How does an antibody grip a surface where greasy patches sit among charges? This site, on a GYD domain-containing protein from a candidate-phylum bacterium, mixes leucine, phenylalanine and proline with lysines and glutamates. A binder has to cover the nonpolar groups without stranding the charged ones away from water.

Target sequence: MIFVSTLEIIPGNTDKALELVKKVVPPEDIKILHFLQMFGKPDFYLIFEAPNEEKAMDFILEFSPFLESSTQLGVPVEEL

Starting antibody Fv: VH: QVQLQQSGPELVRPGASVKMSCKASGYGSSHFVMHWVKQRPGQALEWIGMIVSLSDFDTLNQKFRGKATLNVDKSSNTAYMQLSSLTSEDSAVYYCARQIDSKLYWGQGTTLTVSS VL: DIQMTQSPASLSASVGETVTITCRASENINKYLTWYQQKQGKSPQLLVYNANNLAEGVPSRFSGSGSGTQFSLKINSLQPEDFGGYFCQHYYIDPWTFGGGTKLEVK

Folding the sequences together gives this model.
Amino acid sequence: MIFVSTLEIIPGNTDKALELVKKVVPPEDIKILHFLQMFGKPDFYLIFEAPNEEKAMDFILEFSPFLESSTQLGVPVEEL
Amino acid sequence: QVQLQQSGPELVRPGASVKMSCKASGYGSSHFVMHWVKQRPGQALEWIGMIVSLSDFDTLNQKFRGKATLNVDKSSNTAYMQLSSLTSEDSAVYYCARQIDSKLYWGQGTTLTVSS
Amino acid sequence: DIQMTQSPASLSASVGETVTITCRASENINKYLTWYQQKQGKSPQLLVYNANNLAEGVPSRFSGSGSGTQFSLKINSLQPEDFGGYFCQHYYIDPWTFGGGTKLEVK
């Protein structure tokens, strides 16, 4: 399953947030497809594969100390 | 359901070190953000620091630098805190708390008594 | 460090009364404030997060309000189980800090 997350730095936490983002290591069942620092908002886009919503959320919650996230399930258009 | 099980009470002598554990179980326990908090009677709670299990990223309150060390064991879903060079000021209840989004869910606490 | 000043430190009230507890932050912390209840000898329990969001299972007689530097927890129509300790905590920037607490006692 493909998930799209937006990450926004909690104001005042830029250095800690960047350090956290740079240190991220996905678990074996998560494959990062794209991880982009944006010129604008949101601060980051993260596109990744996970087996299910539960695993996707467990991964994304690792950012919660310094970033707010919003995660949505994506389905490739060719699979509709 | 978030569940945290902390290690039992500790009675130790000044100058020693102690290592406390906090095991995460239940839904979503394989990856966690764990906070540690000190509570002494009659005083405000003190945030010690936190650790991110997936990346091993950690940060400490400057007050606890050199006092506390945070670690994780991913294979057992357990966070650890070591306190060194213990004094009577370290006698307290210590909580672990798991962060899920903007919310903290607390363990039952570990009582540490440092007795001369 | 951001200092959290909580008031009152203790409060006596009767069942059915409405009470308000306040926290002031020394710096702007936006919405990043949490309220906890802690009964004697127990771990803290989440009441409100992001200043005004009620945690799951918390009775609607509890409400949080405020932003920036001034925050309040209101308890309408106190019930016997509401007596105990209350404290705020910010999670804006490290170190995260706590208010000194309020002891809510039955009169």
């Amino acid at each position: 399953m493909i998930f799209v997350s937006t990450l926004e730095i909690i104001p005042g936490n830029t250095d800690k947030a960047l350090e956290l983002v740079k240190k991220v290591v996905p678990p074996e069942d998560i494959k990062i497809l794209h991880f982009l620092q944006m010129f604008g908002k949101p601060d980051f886009y993260l596109i990744f594969e996970a087996p299910n919503e539960e695993k996707a959320m467990d991964f994304i919650l690792e950012f919660s100390p310094f970033l707010e996230s919003s995660t949505q399930l994506g389905v490739p258009v060719e699979e509709l | 359901q978030v569940q945290l099980q902390q290690s039992g009470p500790e009675l130790v002598r000044p100058g020693a070190s102690v290592k406390m554990s906090c095991k995460a179980s239940g839904y979503g326990s394989s990856h966690f953000v764990m906070h540690w908090v000190k509570q002494r009677p009659g005083q405000a709670l003190e945030w010690i620091g936190m650790i991110v299990s997936l990346s091993d990223f950690d940060t400490l309150n400057q007050k606890f630098r050199g006092k506390a060390t945070l670690n994780v064991d991913k294979s057992s879903n357990t966070a650890y805190m070591q306190l060194s060079s213990l004094t009577s000021e370290d006698s307290a209840v210590y909580y672990c708390a798991r962060q899920i989004d903007s919310k903290l869910y607390w363990g039952q606490g570990t009582t540490l008594t440092v007795s001369s | 460090d951001i200092q959290m000043t909580q008031s009152p430190a203790s409060l006596s009230a009767s069942v059915g009364e409405t009470v308000t507890i306040t926290c002031r932050a020394s710096e702007n912390i936006n919405k990043y404030l949490t309220w906890y209840q802690q009964k004697q000898g127990k771990s803290p329990q989440l009441l409100v997060y992001n200043a005004n969001n009620l945690a799951e299972g918390v009775p609607s007689r509890f409400s949080g309000s405020g932003s920036g530097t001034q925050f309040s927890l209101k308890i309408n129509s106190l019930q016997p189980e509401d007596f105990g300790g209350y404290f705020c905590q910010h999670y804006y920037i490290d170190p995260w800090t706590f208010g000194g607490g309020t002891k809510l006692e039955v009169k």

Every structure here is computed, and every verdict on binding comes from a prediction rather than a measurement. Antibody residues are marked HC (heavy chain) or LC (light chain) and numbered sequentially along each chain; unmarked residues belong to the target. Each variant is built on, and compared with, the best design so far, called the template.

## HC F57Y and Q99E

Q: HC Phe57, in CDR-H2, lies against Glu19, Leu20, Lys23 and Phe66. HC Gln99, in CDR-H3, rests on Ser64 and hydrogen-bonds to its backbone. Would the antibody bind better or worse after F57Y and Q99E?

A: Far worse, the prediction says, and no reliable pose emerges. Trading the glutamine's amide for a negative charge could be responsible, but this pair cannot separate that from the hydroxyl added to the ring.

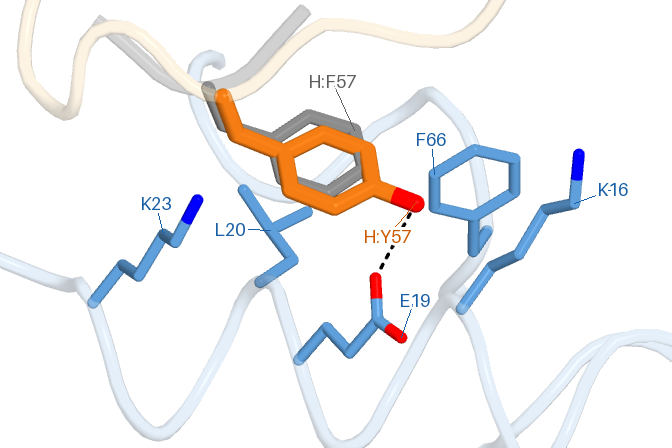
HC F57Y beside Lys16, Glu19, Leu20, Lys23 and Phe66, with the old side chain gray, the new one orange and the target's residues blue. The close-ups each come from a single predicted structure, whose polar contacts are dashed; some don't hold up in repeat predictions, and the text doesn't count them.

## LC D94N

Q: LC Asp94, in CDR-L3, only grazes Asn13 and Lys16. Is it correct to say that D94N outperforms the template?

A: No, it is predicted to underperform badly, with no convincing placement on the target. The swap removes a negative charge near Lys16, but such faint contacts don't explain so large a drop.

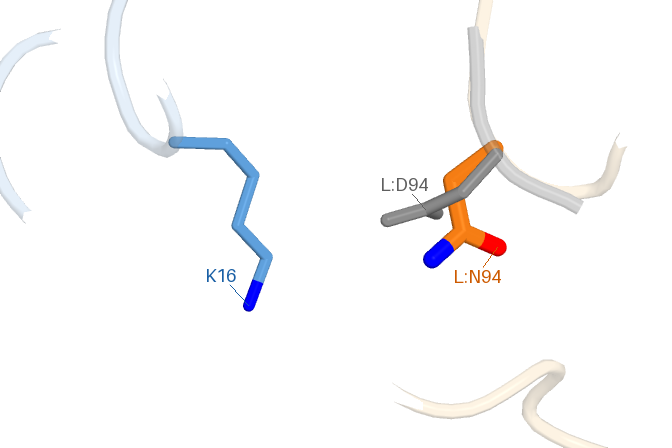
LC D94N near Lys16.

## HC F57Y and LC Y92F

Q: HC Phe57 covers the patch around Leu20, while LC Tyr92, in CDR-L3, leans on Pro11 and makes a backbone hydrogen bond to Asn13. Is F57Y with Y92F positive, negative or null for affinity?

A: Null, most likely, by the prediction. HC Tyr57 keeps the ring's contacts and hydrogen-bonds to Glu19. LC Phe92 keeps the backbone bond and also reaches Ile10, while HC Leu54 slips off Val25. Since tyrosine is tolerated here, suspicion for the first variant's drop falls mainly on HC Q99E.

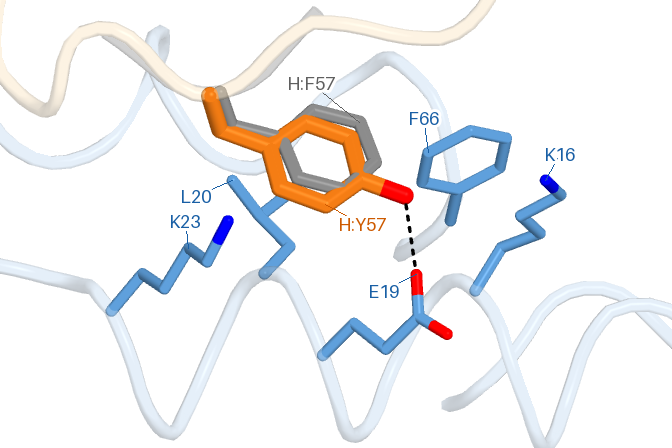
HC F57Y among Lys16, Glu19, Leu20, Lys23 and Phe66.

## LC I93L

Q: LC Ile93, in CDR-L3, sits against Gly12. Is the antibody expected to hold the target more tightly or more loosely after I93L?

A: Neither; predicted binding is similar. Leucine covers Gly12 too, though HC Leu54 loses Val25. Glycine has no side chain to fit around, so either isomer may serve.

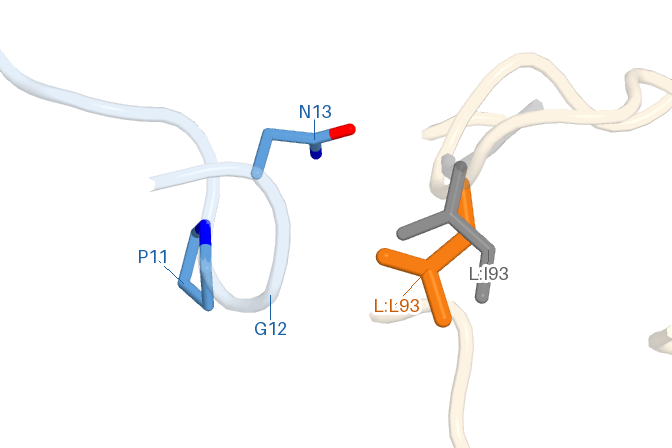
LC I93L beside Pro11, Gly12 and Asn13.

## LC W96F

Q: LC Trp96, in CDR-L3, just brushes Pro65. Does W96F outperform the template?

A: No, computed performance is on par. The smaller ring skims Phe66 instead, and the contact between HC Leu54 and Val25 drops out. Neither ring appears to contribute much directly.

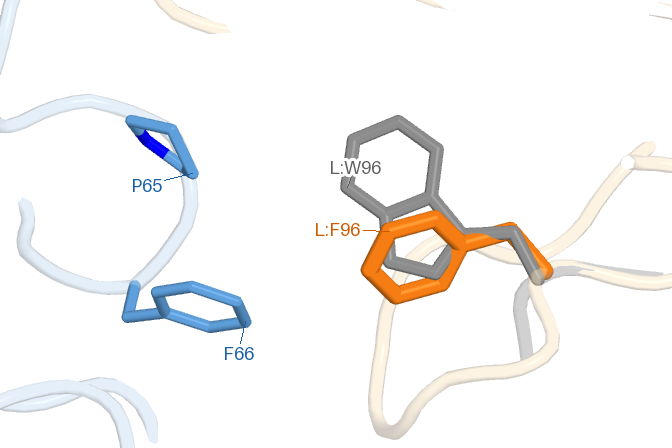
LC W96F near Pro65 and Phe66.

## HC S53N

Q: HC Ser53, in CDR-H2, makes only glancing contact with Glu62. Should S53N rate as positive, negative or null?

A: Null is the prediction. Asparagine stays just as peripheral, which probably explains why, although HC His31 picks up a contact with Asp58.

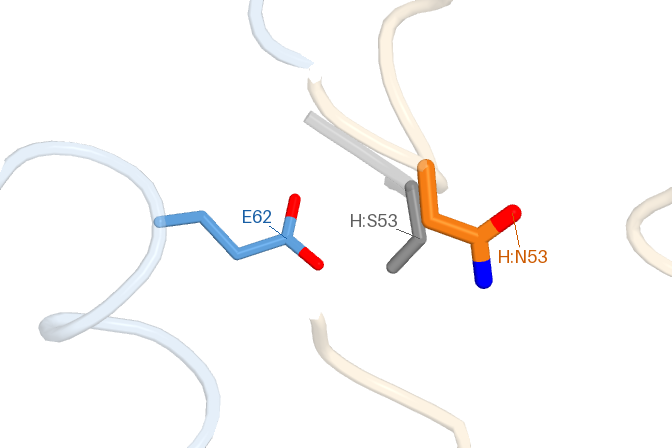
HC S53N near Glu62.

## HC G28N and L54I

Q: HC Gly28, in CDR-H1, hardly reaches Asp58. HC Leu54, in CDR-H2, nestles against Val25, Pro27, Phe59 and Glu62, and its backbone hydrogen-bonds to Glu62. Is binding better or worse after G28N and L54I?

A: Much worse, apparently: the model finds no dependable pose. Isoleucine branches closer to the backbone and may not fit the leucine's niche, or CDR-H1 may need glycine's flexibility. With both swaps made together, the cause stays open.

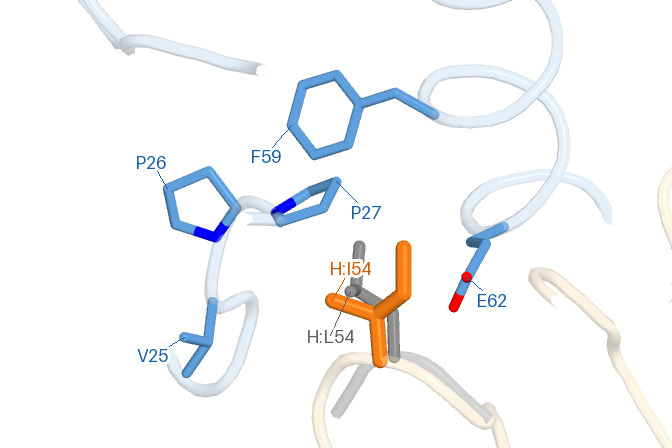
HC L54I beside Val25, Pro26, Pro27, Phe59 and Glu62.

## HC V33Y and LC Y92L

Q: HC Val33, in CDR-H1, presses on Glu62 and Pro65, and LC Tyr92 contacts Pro11 and Asn13. Is it fair to say that V33Y with Y92L beats the template?

A: No, it is predicted to fall far short, and its pose is uncertain. A large ring could crowd the space the valine fills, though the LC swap may share the blame.

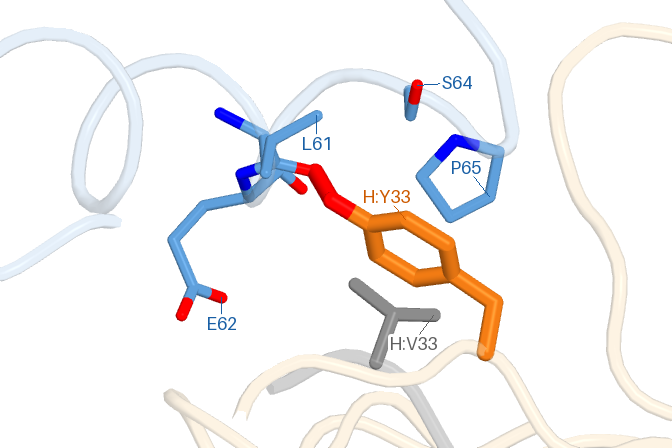
HC V33Y beside Leu61, Glu62, Ser64 and Pro65.

## HC F32H

Q: HC Phe32, in CDR-H1, hydrogen-bonds to Glu62 through its backbone. Is F32H positive, negative or null for affinity?

A: Most likely null, as modelled. Histidine keeps that bond, presumably because it needs no particular side chain. HC His31 lets go of Pro27, and HC Leu54 of Val25, at no evident cost.

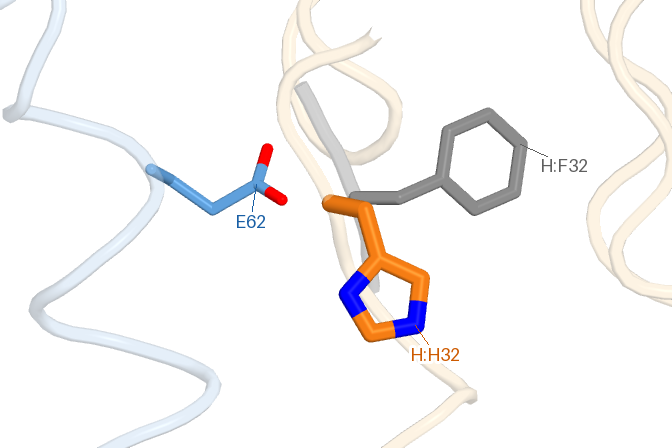
HC F32H near Glu62.

## HC F57I

Q: HC Phe57 spreads its ring over Glu19, Leu20, Lys23 and Phe66. Would the F57I variant bind better or worse?

A: Far worse, in the prediction, with no trustworthy pose. Isoleucine is hydrophobic too, so greasiness is evidently not enough. Its branched shape may sit awkwardly here.

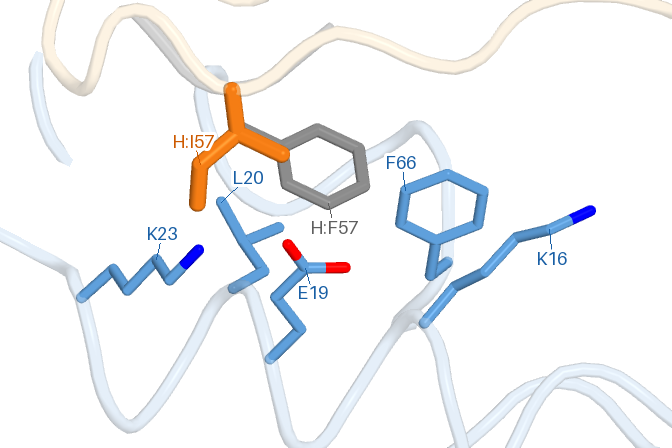
HC F57I among Lys16, Glu19, Leu20, Lys23 and Phe66.

## LC D94I

Q: LC Asp94 sits at the fringe of Asn13 and Lys16. Is it correct that D94I outperforms the template?

A: Yes, it is predicted to do better, and it becomes the template. Isoleucine settles against Lys16 and Phe66. Lysine has a hydrocarbon stem beneath its charge, so the two can offer a nonpolar surface. Asparagine also removed the negative charge and fared badly, which suggests that the gain comes from this packing.

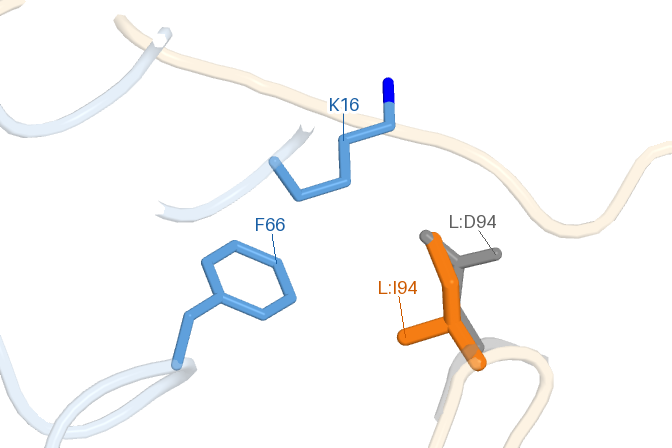
LC D94I beside Lys16 and Phe66.

## HC S29P and LC Y92R

Q: HC Ser29, in CDR-H1, has no lasting target contact. LC Tyr92 now rests on Ile10 and Pro11, with its backbone bonded to Asn13. How do S29P and Y92R rate: positive, negative or null?

A: Positive, the prediction suggests, and both carry forward. LC Arg92 hydrogen-bonds to the backbone of Pro11 and keeps the Asn13 bond. LC Tyr32 gains contact with Pro11, while HC Leu54 loses its backbone bond to Glu62. HC Pro29 makes no steady contact but might stiffen its loop, so the credit cannot be assigned.

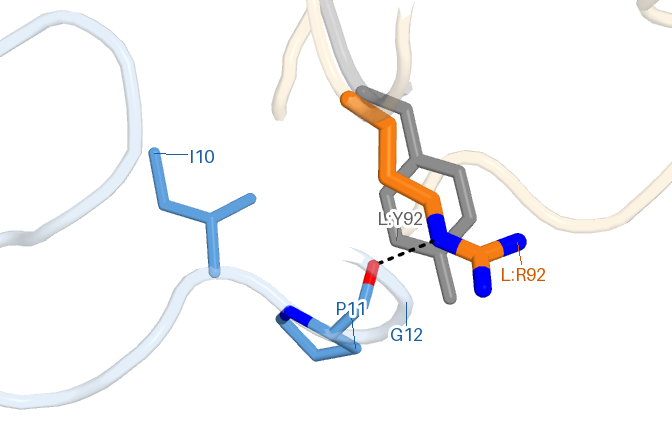
LC Y92R beside Ile10, Pro11 and Gly12.

## LC Y91Q

Q: LC Tyr91, in CDR-L3, has no consistent contact with the target. Would the Y91Q variant bind better or worse?

A: Better, according to the model, so it joins the template. Glutamine only grazes Ile10, too little to explain the gain. The smaller side chain may let the loop settle differently.

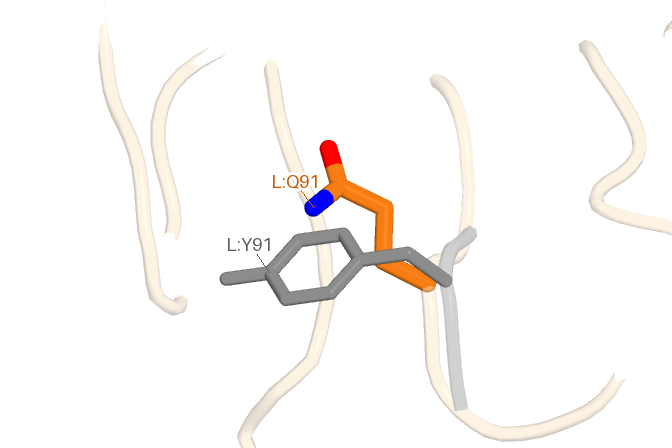
LC Y91Q, with no target residue close enough to draw.

## LC R92A

Q: LC Arg92 hydrogen-bonds to the backbone of Pro11 and, through its own backbone, to Asn13. Does R92A outperform the template?

A: No, the two are predicted to be on par. Alanine loses the Pro11 bond but keeps the one to Asn13, and HC Gln99 gains contact with Pro65. The arginine side chain seems dispensable, which cautions against crediting it for the earlier gain.

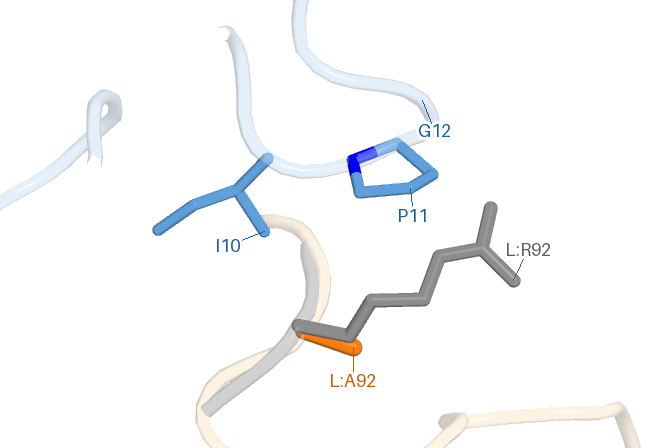
LC R92A beside Ile10, Pro11 and Gly12.

## HC V33M and Q99G

Q: HC Val33 abuts Glu62 and Pro65, and HC Gln99 holds Ser64. Is V33M with Q99G positive, negative or null?

A: Strongly negative, by prediction, with no credible pose. Methionine may crowd this stretch of the target, while glycine removes a side chain and may loosen CDR-H3. Either could be the cause.

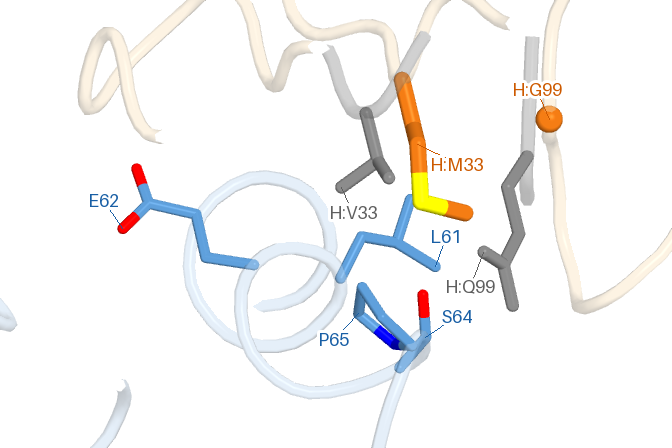
HC V33M and Q99G beside Leu61, Glu62, Ser64 and Pro65.

## HC Y27D and LC R92K

Q: HC Tyr27, in CDR-H1, now barely reaches Glu54, and LC Arg92 bonds to Pro11 and Asn13. Is binding better or worse after Y27D and R92K?

A: Neither; it is expected to be similar. HC Asp27 remains marginal. LC Lys92 lies against Pro11 and keeps the backbone bond to Asn13, while HC Thr59 loses its hydrogen bond to Lys16. Both swapped positions look forgiving.

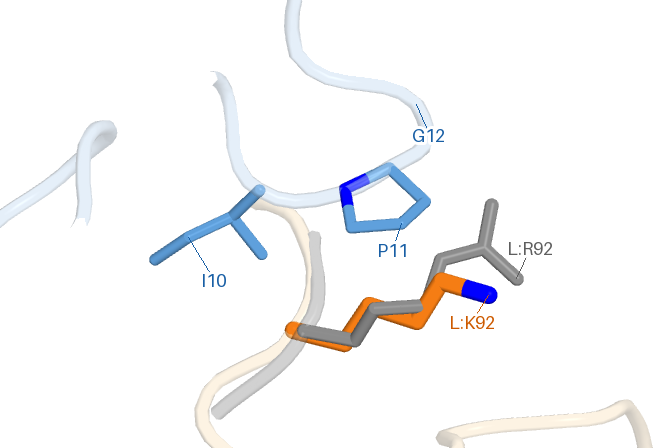
LC R92K beside Ile10, Pro11 and Gly12.

## HC F57S and LC N30Q

Q: HC Phe57 now covers Glu19, Leu20 and Phe66, and LC Asn30, in CDR-L1, skims Pro11. Is it correct that F57S with N30Q beats the template?

A: No, predicted performance is about level. HC Ser57 merely brushes Lys23, but LC Gln30 meets Pro11, HC Met50 reaches Phe66 and HC Val52 reaches Leu20. HC Leu54 trades packing on Val25 for a backbone-to-backbone hydrogen bond with it. HC Gln99 loses its Ser64 bond, and LC Tyr32 leaves Pro11. Neighbours may be making up for the missing ring, so an aromatic is not indispensable in this setting.

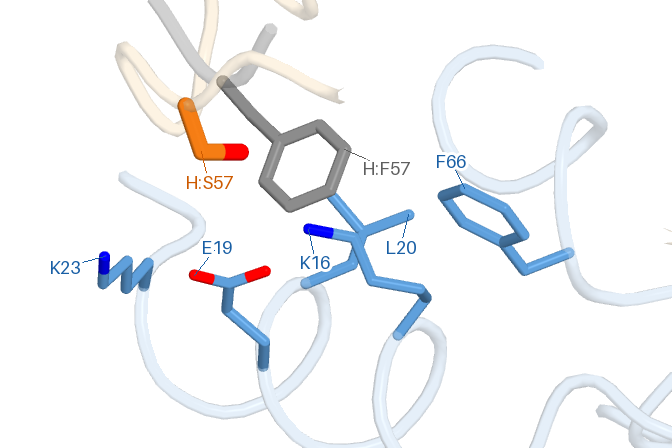
HC F57S among Lys16, Glu19, Leu20, Lys23 and Phe66.

## What the target wants

The best design carries HC S29P and LC Y91Q, Y92R and D94I. It is predicted to bind far better than the start, and its interface is modelled with confidence.

Final sequence: VH: QVQLQQSGPELVRPGASVKMSCKASGYGPSHFVMHWVKQRPGQALEWIGMIVSLSDFDTLNQKFRGKATLNVDKSSNTAYMQLSSLTSEDSAVYYCARQIDSKLYWGQGTTLTVSS VL: DIQMTQSPASLSASVGETVTITCRASENINKYLTWYQQKQGKSPQLLVYNANNLAEGVPSRFSGSGSGTQFSLKINSLQPEDFGGYFCQHQRIIPWTFGGGTKLEVK

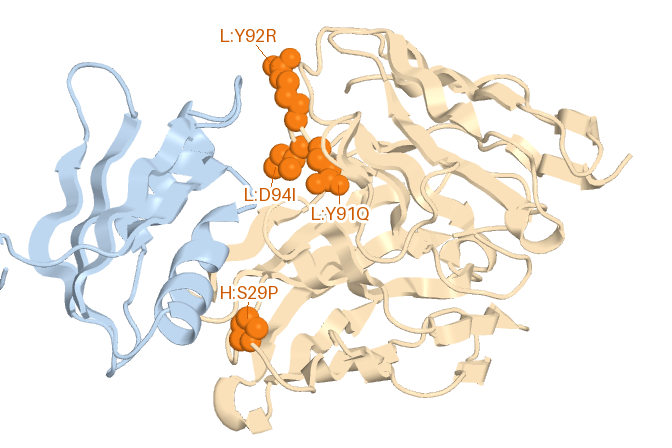
The final complex, with the target pale blue, the antibody pale orange and the side chains that differ from the start as orange spheres.

The predictions favor a hydrophobic side chain at LC 94, against Lys16 and Phe66, and glutamine over tyrosine at LC 91. LC 92 accepts varied side chains while its backbone bonds to Asn13, and either isoleucine or leucine at LC 93 covers Gly12. In CDR-L1, LC Lys31 forms a salt bridge with Glu68 and LC Tyr32 hydrogen-bonds to it, though neither is tested by a swap.

On the heavy chain, the predictions favor keeping compact HC Val33 against Glu62 and Pro65, HC Leu54 against Val25 and Pro27, and HC Gln99 at Ser64. That evidence comes entirely from paired swaps. HC 32 contributes through its backbone, and HC 57 suits an aromatic ring over Leu20 and Phe66, although serine passes in a variant where neighbours cover that patch.

The modelled results argue against isoleucine at HC 57 and asparagine at LC 94. More tentatively, they discourage enlarging HC Val33 or replacing HC Gly28, Leu54 or Gln99, even with a close chemical relative.